Designing a minibinder against a bacterial protein tyrosine phosphatase

A tryptophan on a surface loop was the most distinctive residue of the site, offering a binder a broad aromatic face and a ring NH that can donate a hydrogen bond. It belonged to the target, a bacterial protein tyrosine phosphatase, and the starting design was a helical minibinder of 94 residues. All structures and binding effects described here were computed, and only experiments could confirm them.

Target sequence: MEKIVFVCLGNICRSPMAEFVMKDLVEKAGNESNFLIESRATSSWEHGNPIHSGTQTKLKEQKIAFDLQKGSQKISSEDFYEFDKIIAMDESNLENLRKMAPEGTSQKIAMLLEQGVPDPWFTGDFQETYQLVKTGCQRLLDEIV

Starting binder sequence: NLNKEYSEKDIKIITEKLADKLMKLLRKGKLPEDLSERIRKRAERILEYLLKNPSPDEIVEDFMMFVRYVANFFKIKIPDDYEEKVREVVKEYQ

Co-folded model of the target and the binder:
């Protein structure tokens, strides 16, 4: 089983989108049972808050199932040990994850895309976020399978 | 000191002071006014959350994470003494 966690600042825009896009990709590839896919935040500020409406709208438009009950959750020390891959959305996420990582876990941390995924909270562009996330998730799936 | 609860009055004062400091920083980036106001409001919500759930060193560290994230996105240089000035505001009400 491959365990993957996507991480952004607040766990309401980018990392939930990546979680559910990746779940959809593995399901359509017939590989759902071989993956555990989740998402987390580097911060606690959105704790318990739902997926951002912009991400929800984009997932609905793309016919991608998601969990309305999912709340934002900061990455824990246990998560660094539990997951095989810890995937940052941008350089700021990557830097913060490396600071938070327990000894011996930093090698699990990588960027989804070399250039990063711009934060749609600032840009307003959830279509761009979806396109980049789908591209990054498909590449990640191809590398694993 | 480490487990102090802030009063609602102090939370509002600290939040306003730190949001004002962030807005002074963001003026350097020449952001659209509506975006600057959205950022201020988000900063206020973050500060109210952090101050209601205080772990003192975490308050400054977590707020600075937000400040750095915003400044980095807009390519704004943070003055070397900015974090210490944030810490001084938080300590004033401890």
């Amino acid at each position: 089983m491959e365990k993957i966690v996507f991480v952004c600042l607040g766990n309401i825009c980018r990392s939930p989108m990546a979680e559910f896009v990746m779940k959809d990709l593995v399901e359509k590839a017939g590989n759902e049972s071989n993956f555990l896919i989740e998402s987390r935040a580097t911060s606690s500020w959105e704790h318990g808050n739902p997926i951002h409406s912009g991400t929800q709208t984009k997932l609905k438009e793309q016919k991608i199932a998601f969990d309305l009950q999912k709340g934002s959750q900061k990455i824990s020390s246990e998560d660094f040990y539990e997951f095989d891959k810890i995937i940052a959305m941008d350089e700021s996420n990557l830097e913060n994850l490396r600071k938070m990582a327990p000894e011996g876990t930093s090698q699990k941390i990588a960027m989804l895309l070399e250039q990063g995924v711009p934060d749609p909270w600032f840009t307003g562009d959830f279509q761009e976020t979806y396109q980049l996330v789908k591209t990054g998730c498909q590449r990640l799936l191809d590398e694993i399978v | 000191n480490l487990n102090k609860e802030y009063s609602e009055k102090d939370i509002k004062i600290i939040t306003e002071k730190l949001a004002d400091k962030l807005m002074k920083l963001l003026r350097k980036g020449k952001l659209p006014e509506d975006l600057s106001e959205r950022i201020r409001k988000r900063a206020e919500r973050i500060l109210e959350y952090l101050l209601k759930n205080p772990s003192p060193d975490e308050i400054v560290e977590d707020f600075m994470m937000f400040v750095r994230y915003v400044a980095n996105f807009f390519k704004i240089k943070i003055p070397d003494d900015y974090e210490e000035k944030v810490r001084e505001v938080v300590k004033e009400y401890q």

The binder met the target with its second and third helices. The second lay against the target's Ser44, Trp45, Glu46, Trp121 and Phe122, while the third also reached toward Leu9, Arg14 and Asp119. Each candidate was made by editing the working design, the best binder up to that point, and was compared with it.

Asn72Met, in the binder's third helix, was predicted to be neutral for binding. The asparagine had made no lasting contact, whereas methionine rested against the target's Ser92. Touching a small polar residue probably offered a greasy side chain little reward, and the edit was not kept.

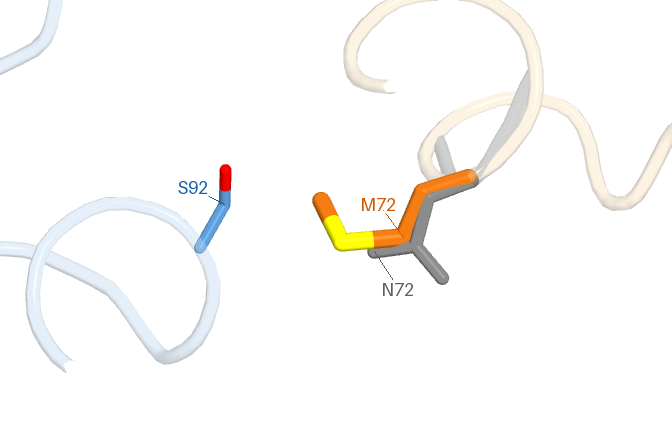
Asn72Met is shown near the target's Ser92, with the old side chain gray, the new one orange and target residues blue. Each close-up shows one of several predicted models, with close polar atoms joined by dashes; the discussion ignores those that don't recur across predictions.

The binder with Phe73His matched the working design in predicted binding. Histidine leaned on the target's Phe122 as phenylalanine had, suggesting that a smaller, more polar ring could serve at this third-helix position. Nearby contacts were both gained and lost, and the working design stayed unchanged.

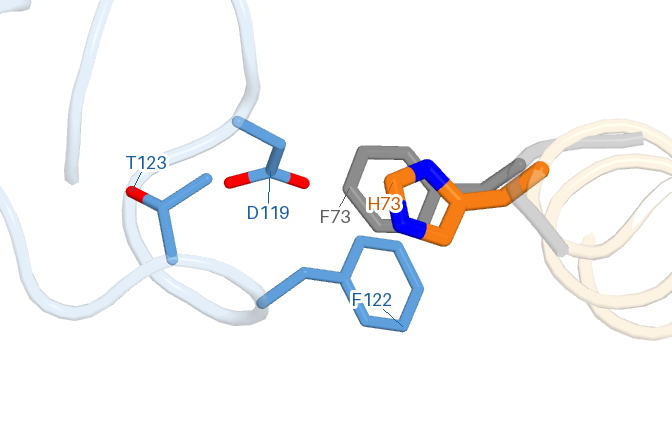
Phe73His is shown with the target's Asp119, Phe122 and Thr123.

The bottom line on Phe74Val was that modelled binding was essentially unaffected. The short valine gave up the contact that phenylalanine had made with the target's Phe122. Other binder residues still covered that ring, which may explain the tolerance.

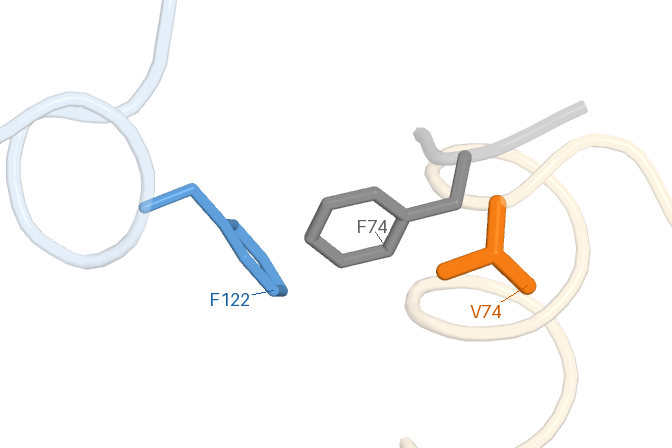
Phe74Val is shown beside the target's Phe122.

Phe74Met was likewise computed to be neutral. Methionine, though longer than valine, also failed to settle on the target's Phe122, and the binder's Ile39 and Val70 lost touch with it too. Position 74 seemed to contribute little, and neither replacement was kept.

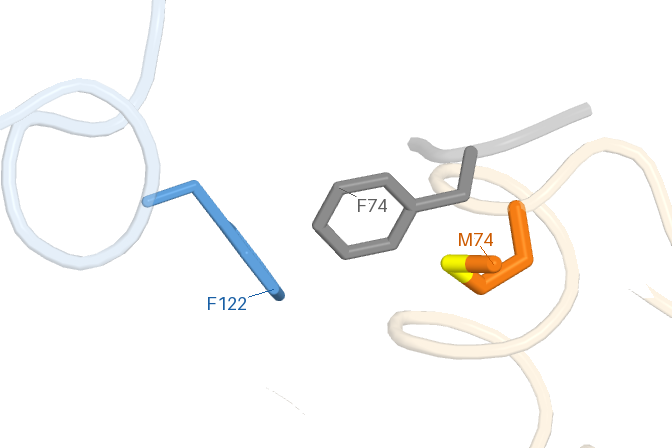
Phe74Met is shown beside the target's Phe122.

The binder with Tyr69Arg was predicted to underperform the working design. From the third helix, tyrosine had nestled among the target's Leu9, Ser92, Asp119 and Phe122, hydrogen bonding to Arg14, Asp90 and Asp119. Arginine kept the Leu9 and Phe122 contacts and formed a salt bridge with Asp119, but lost the bonds to Arg14 and Asp90. Bringing a positive charge near the target's Arg14 probably added to the cost, so tyrosine stayed.

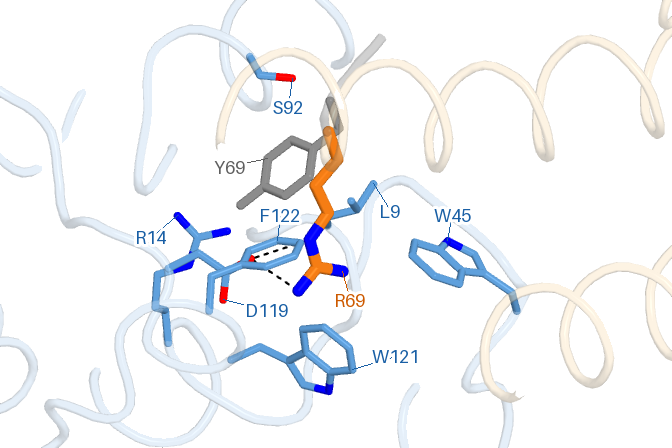
Tyr69Arg is shown among the target's Leu9, Arg14, Ser92, Asp119 and Phe122.

Val70Ile left expected binding about where it was. Both branched side chains lay against the target's Phe122 from the third helix, and the extra carbon found no new partner. Valine was retained.

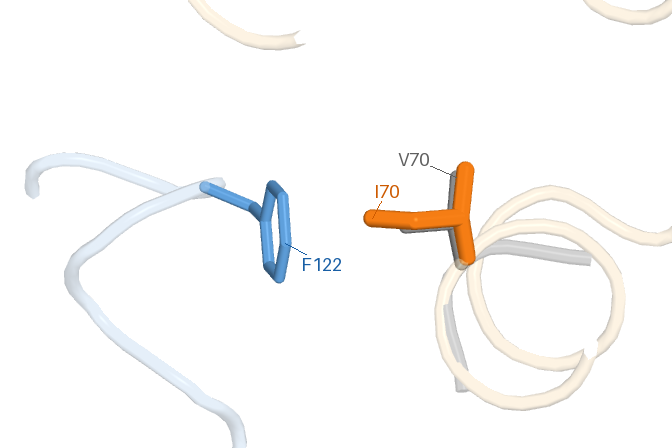
Val70Ile is shown against the target's Phe122.

Asp62Glu was predicted to be strongly favorable for binding. The aspartate, in the third helix, had only grazed the target's Ser44 and Trp45. Glutamate lay along Ser43, Ser44 and Trp45, hydrogen bonded to both the backbone and side chain of Ser44, and formed a salt bridge with the target's Lys74. The binder's Tyr49 also gained a bond to the Ser44 backbone. The charge was unchanged, so the gain probably came from reach, with one more methylene delivering the carboxylate to its partners. This candidate became the working design.

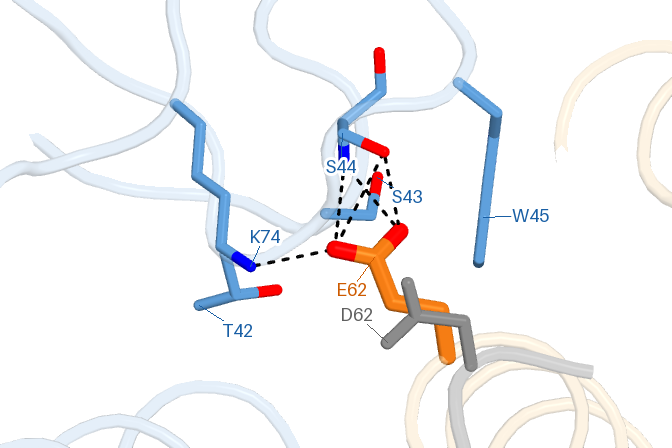
Asp62Glu is shown with the target's Ser43, Ser44, Trp45 and Lys74.

The binder with Asn72Met, now alongside Glu62, matched the new working design in the predictions. Methionine again touched the target's Ser92 where asparagine had no steady partner, and again it was not kept.

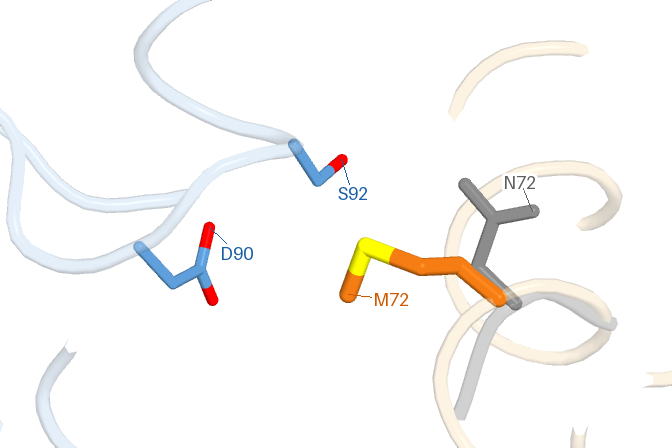
Asn72Met is shown near the target's Asp90 and Ser92.

For Arg42Tyr, the bottom line was improved predicted binding. Arginine, in the second helix, had formed a salt bridge with the target's Glu46 and rested on Trp121. Tyrosine kept the Trp121 contact, lay against Glu46, and hydrogen bonded to both Trp45 and Glu46. A rigid ring tipped with a hydroxyl, which can donate and accept hydrogen bonds, seemed to suit this partly aromatic, partly polar patch better than a flexible cation. The edit joined Glu62 in the working design.

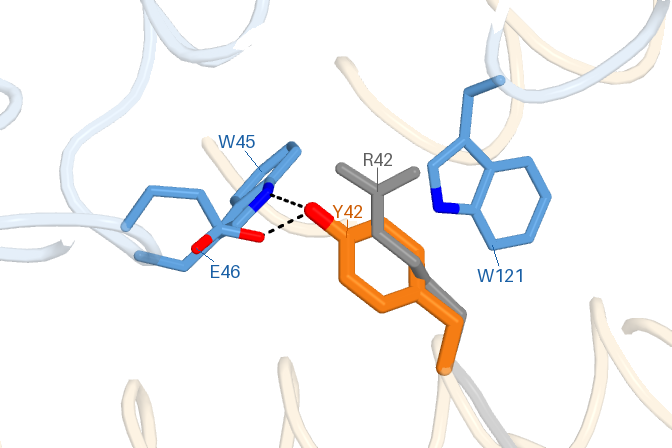
Arg42Tyr is shown with the target's Trp45, Glu46 and Trp121.

Glu62Arg + Phe66Leu + Arg68Lys, all in the third helix, was computed to be very unfavorable. The candidate could not be placed reliably on the target, so its contacts were unknown. Previously, Glu62 had held the target's Ser44 and Lys74, Phe66 had lain on Trp45, and Arg68 had sat near the like-charged Lys99. Reversing the charge that faced Lys74 was a plausible cause, but the edits could not be judged separately, and all were dropped.

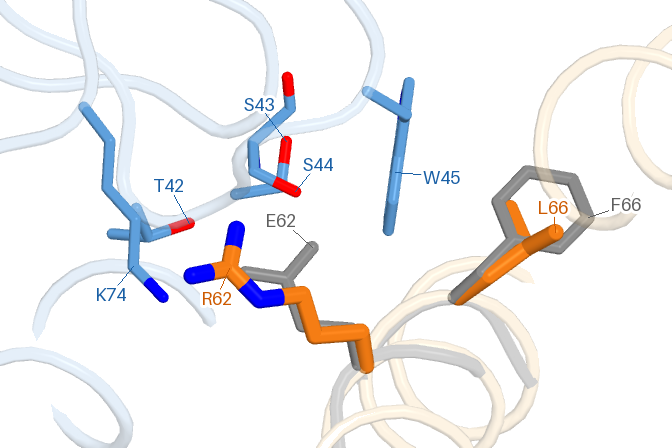
Glu62Arg and Phe66Leu are shown near the target's Ser44, Trp45 and Lys74, with the candidate overlaid on the earlier design's pose.

The binder with Phe73Tyr was expected to bind about as well as the working design. Its ring stayed on the target's Phe122, and the added hydroxyl found no bonding partner. The edit was set aside.

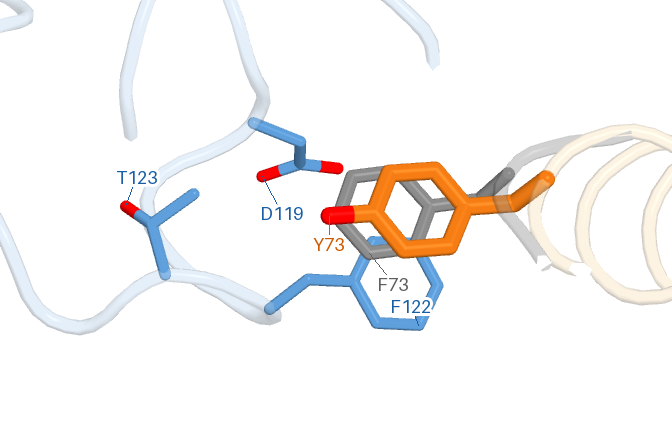
Phe73Tyr is shown with the target's Asp119, Phe122 and Thr123.

The result for Tyr49Phe was poorer modelled binding. In this second-helix position, phenylalanine still lay against the target's Ser44 and Trp45 but could not make tyrosine's hydrogen bond to the Ser44 backbone. Since only the hydroxyl had been removed, that bond was the likely source of the difference, and tyrosine stayed.

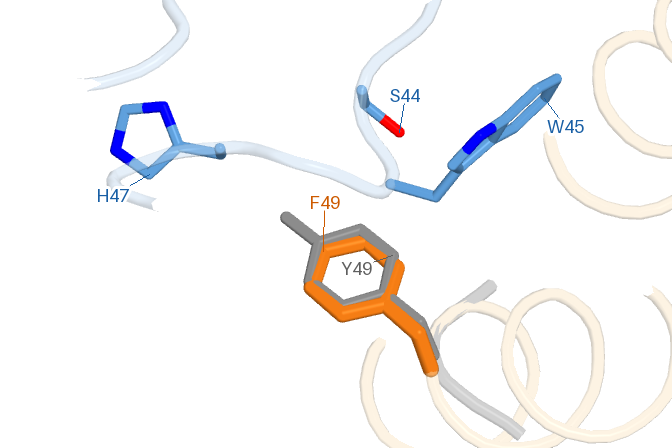
Tyr49Phe is shown with the target's Ser44, Trp45 and His47.

Glu62Leu was predicted to be highly unfavorable for binding. Leucine merely brushed the target's Trp45, giving up glutamate's hydrogen bonds to Ser44 and its salt bridge to Lys74. The binder's Tyr49 also stopped packing against that loop, and Tyr42 lost its bond to Trp45. Glutamate apparently helped seat its neighbors too, and it was retained.

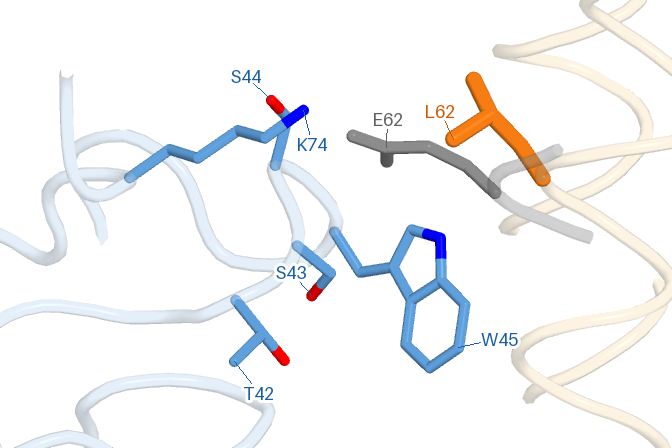
Glu62Leu is shown with the target's Ser43, Ser44, Trp45 and Lys74.

The binder with Phe66Ala fell far short of the working design in computed binding. Alanine still touched the target's Trp45, but with a methyl group in place of a whole ring. Again the binder's Tyr49 lost its packing on the loop, and Tyr42 traded its hydrogen bond to Trp45 for simple contact. The bulk of Phe66 probably supported the arrangement around the tryptophan, and the edit was rejected.

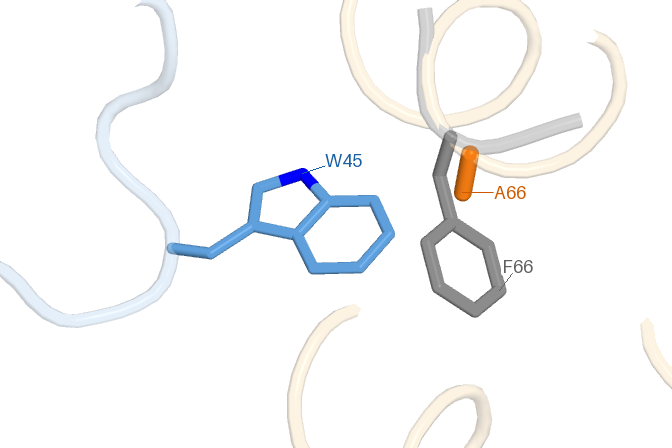
Phe66Ala is shown against the target's Trp45.

The bottom line on Arg45Phe + Tyr69Glu + Phe73His was better predicted binding. In the binder's second helix, Arg45 had lacked a steady partner, whereas phenylalanine settled on the target's Trp45. Glu69 kept tyrosine's contacts with the target's Leu9 and Phe122, formed a salt bridge with Arg14 and hydrogen bonded to Ser92, although it sat close to the like-charged Asp90 and Asp119. His73 remained on Phe122, and the binder's Arg68 picked up the target's Glu95 and Asn96. Phe73His alone had been neutral in the starting design, hinting that the other edits mattered more, but neither was tested alone. All three entered the working design.

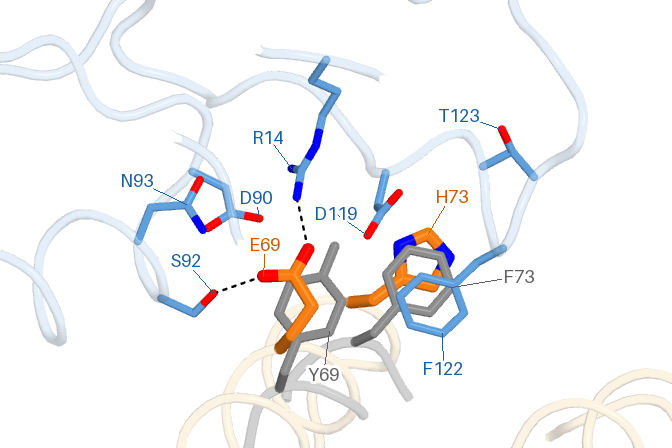
Tyr69Glu and Phe73His are shown with the target's Arg14, Asp90, Ser92, Asp119 and Phe122.

Arg38Lys + Glu69Gln + Asn72Arg was unfavorable for predicted binding. Lys38, in the second helix, preserved arginine's packing and backbone hydrogen bond with the target's Trp121. Gln69 hydrogen bonded to the target's Asp90 and Ser92 but lost the Arg14 salt bridge and the Phe122 contact. Arg72 formed salt bridges with the target's Glu91 and Glu95, which asparagine could not, while the binder's Arg68 let go of Glu95 and Asn96. The losses may have outweighed the new charge pairs, though no single edit could be blamed, and none was kept.

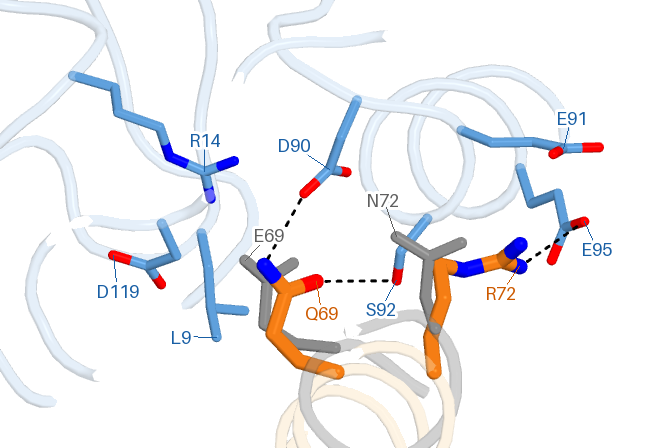
Glu69Gln and Asn72Arg are shown with the target's Arg14, Asp90, Glu91, Ser92 and Glu95.

The binder with Tyr42Met was modelled to bind less well than the working design. Methionine lay against the target's Trp45 and Trp121 but lost tyrosine's hydrogen bonds to Trp45 and Glu46. Hydrophobic contact alone seemed insufficient here, so tyrosine remained.

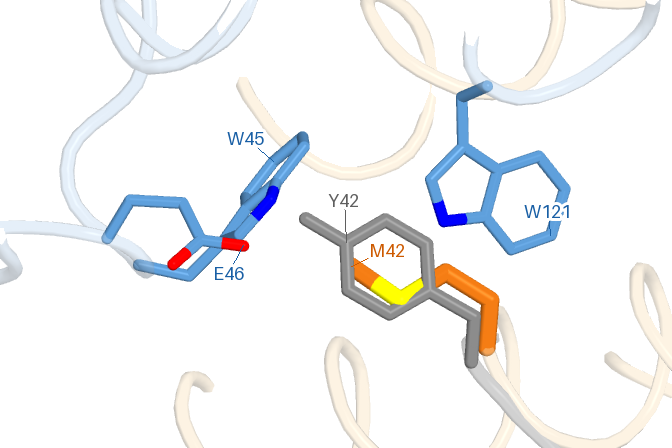
Tyr42Met is shown with the target's Trp45, Glu46 and Trp121.

Leu35Tyr + Glu62Arg + Glu69Arg gave much poorer predicted binding. No trustworthy bound arrangement emerged from which to read new contacts. Leu35, in the second helix, had hardly reached the target's Phe122, but the glutamates had paired with the target's Lys74 and Arg14. Turning both into cations plausibly replaced attraction with repulsion, although the individual effects were unresolved. The candidate was discarded.

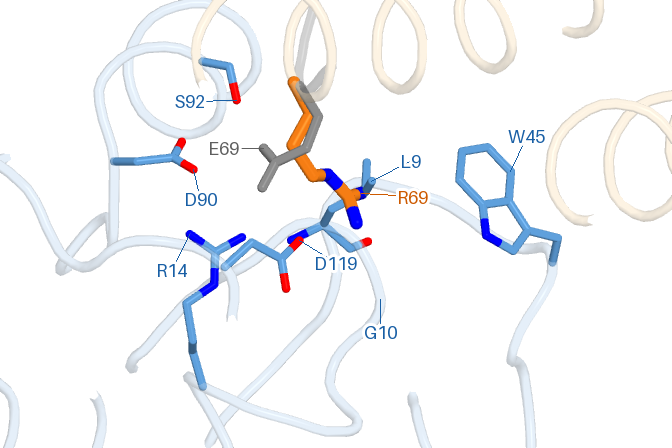
Glu69Arg is shown near the target's Arg14, Asp90, Ser92 and Asp119, with the candidate overlaid on the earlier design's pose.

The best design overall carried Arg42Tyr + Arg45Phe + Asp62Glu + Tyr69Glu + Phe73His. It was predicted to bind far better than the starting design, and its interface was modelled with confidence.

Final binder sequence: NLNKEYSEKDIKIITEKLADKLMKLLRKGKLPEDLSERIRKYAEFILEYLLKNPSPDEIVEEFMMFVREVANHFKIKIPDDYEEKVREVVKEYQ

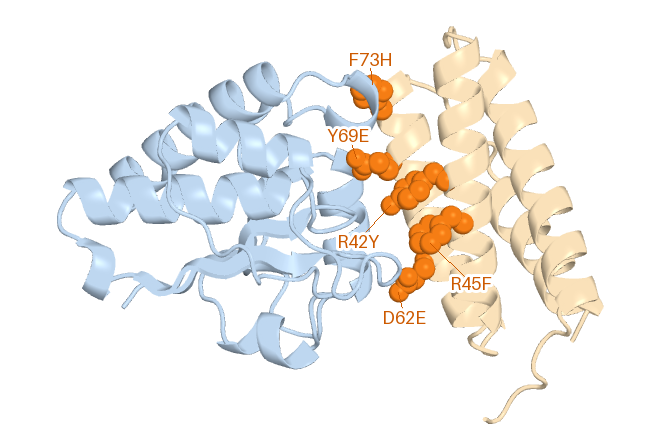
The whole final complex is shown with the target pale blue, the binder pale orange and the side chains that differ from the start as orange spheres.

Above all, the predictions favored a close fit around the target's loop from Ser43 to Glu46. That called for glutamate at binder position 62, long enough to reach the target's Ser44 and Lys74, and a bulky ring at 66 against Trp45. It also called for tyrosines at 42 and 49, whose hydroxyls bonded to the loop. The best design added Phe45 on the target's Trp45 and Glu69 facing Arg14, though these were supported only as part of a combined edit. Around the target's Phe122 the predictions were more permissive, accepting any of the rings tried at binder position 73 and other hydrophobic residues at 70 and 74. They argued against shortening or removing the acid at 62, shrinking 66 to alanine, using purely hydrophobic side chains at 42 or 49, and directing positive charge at the target's Arg14 or Lys74.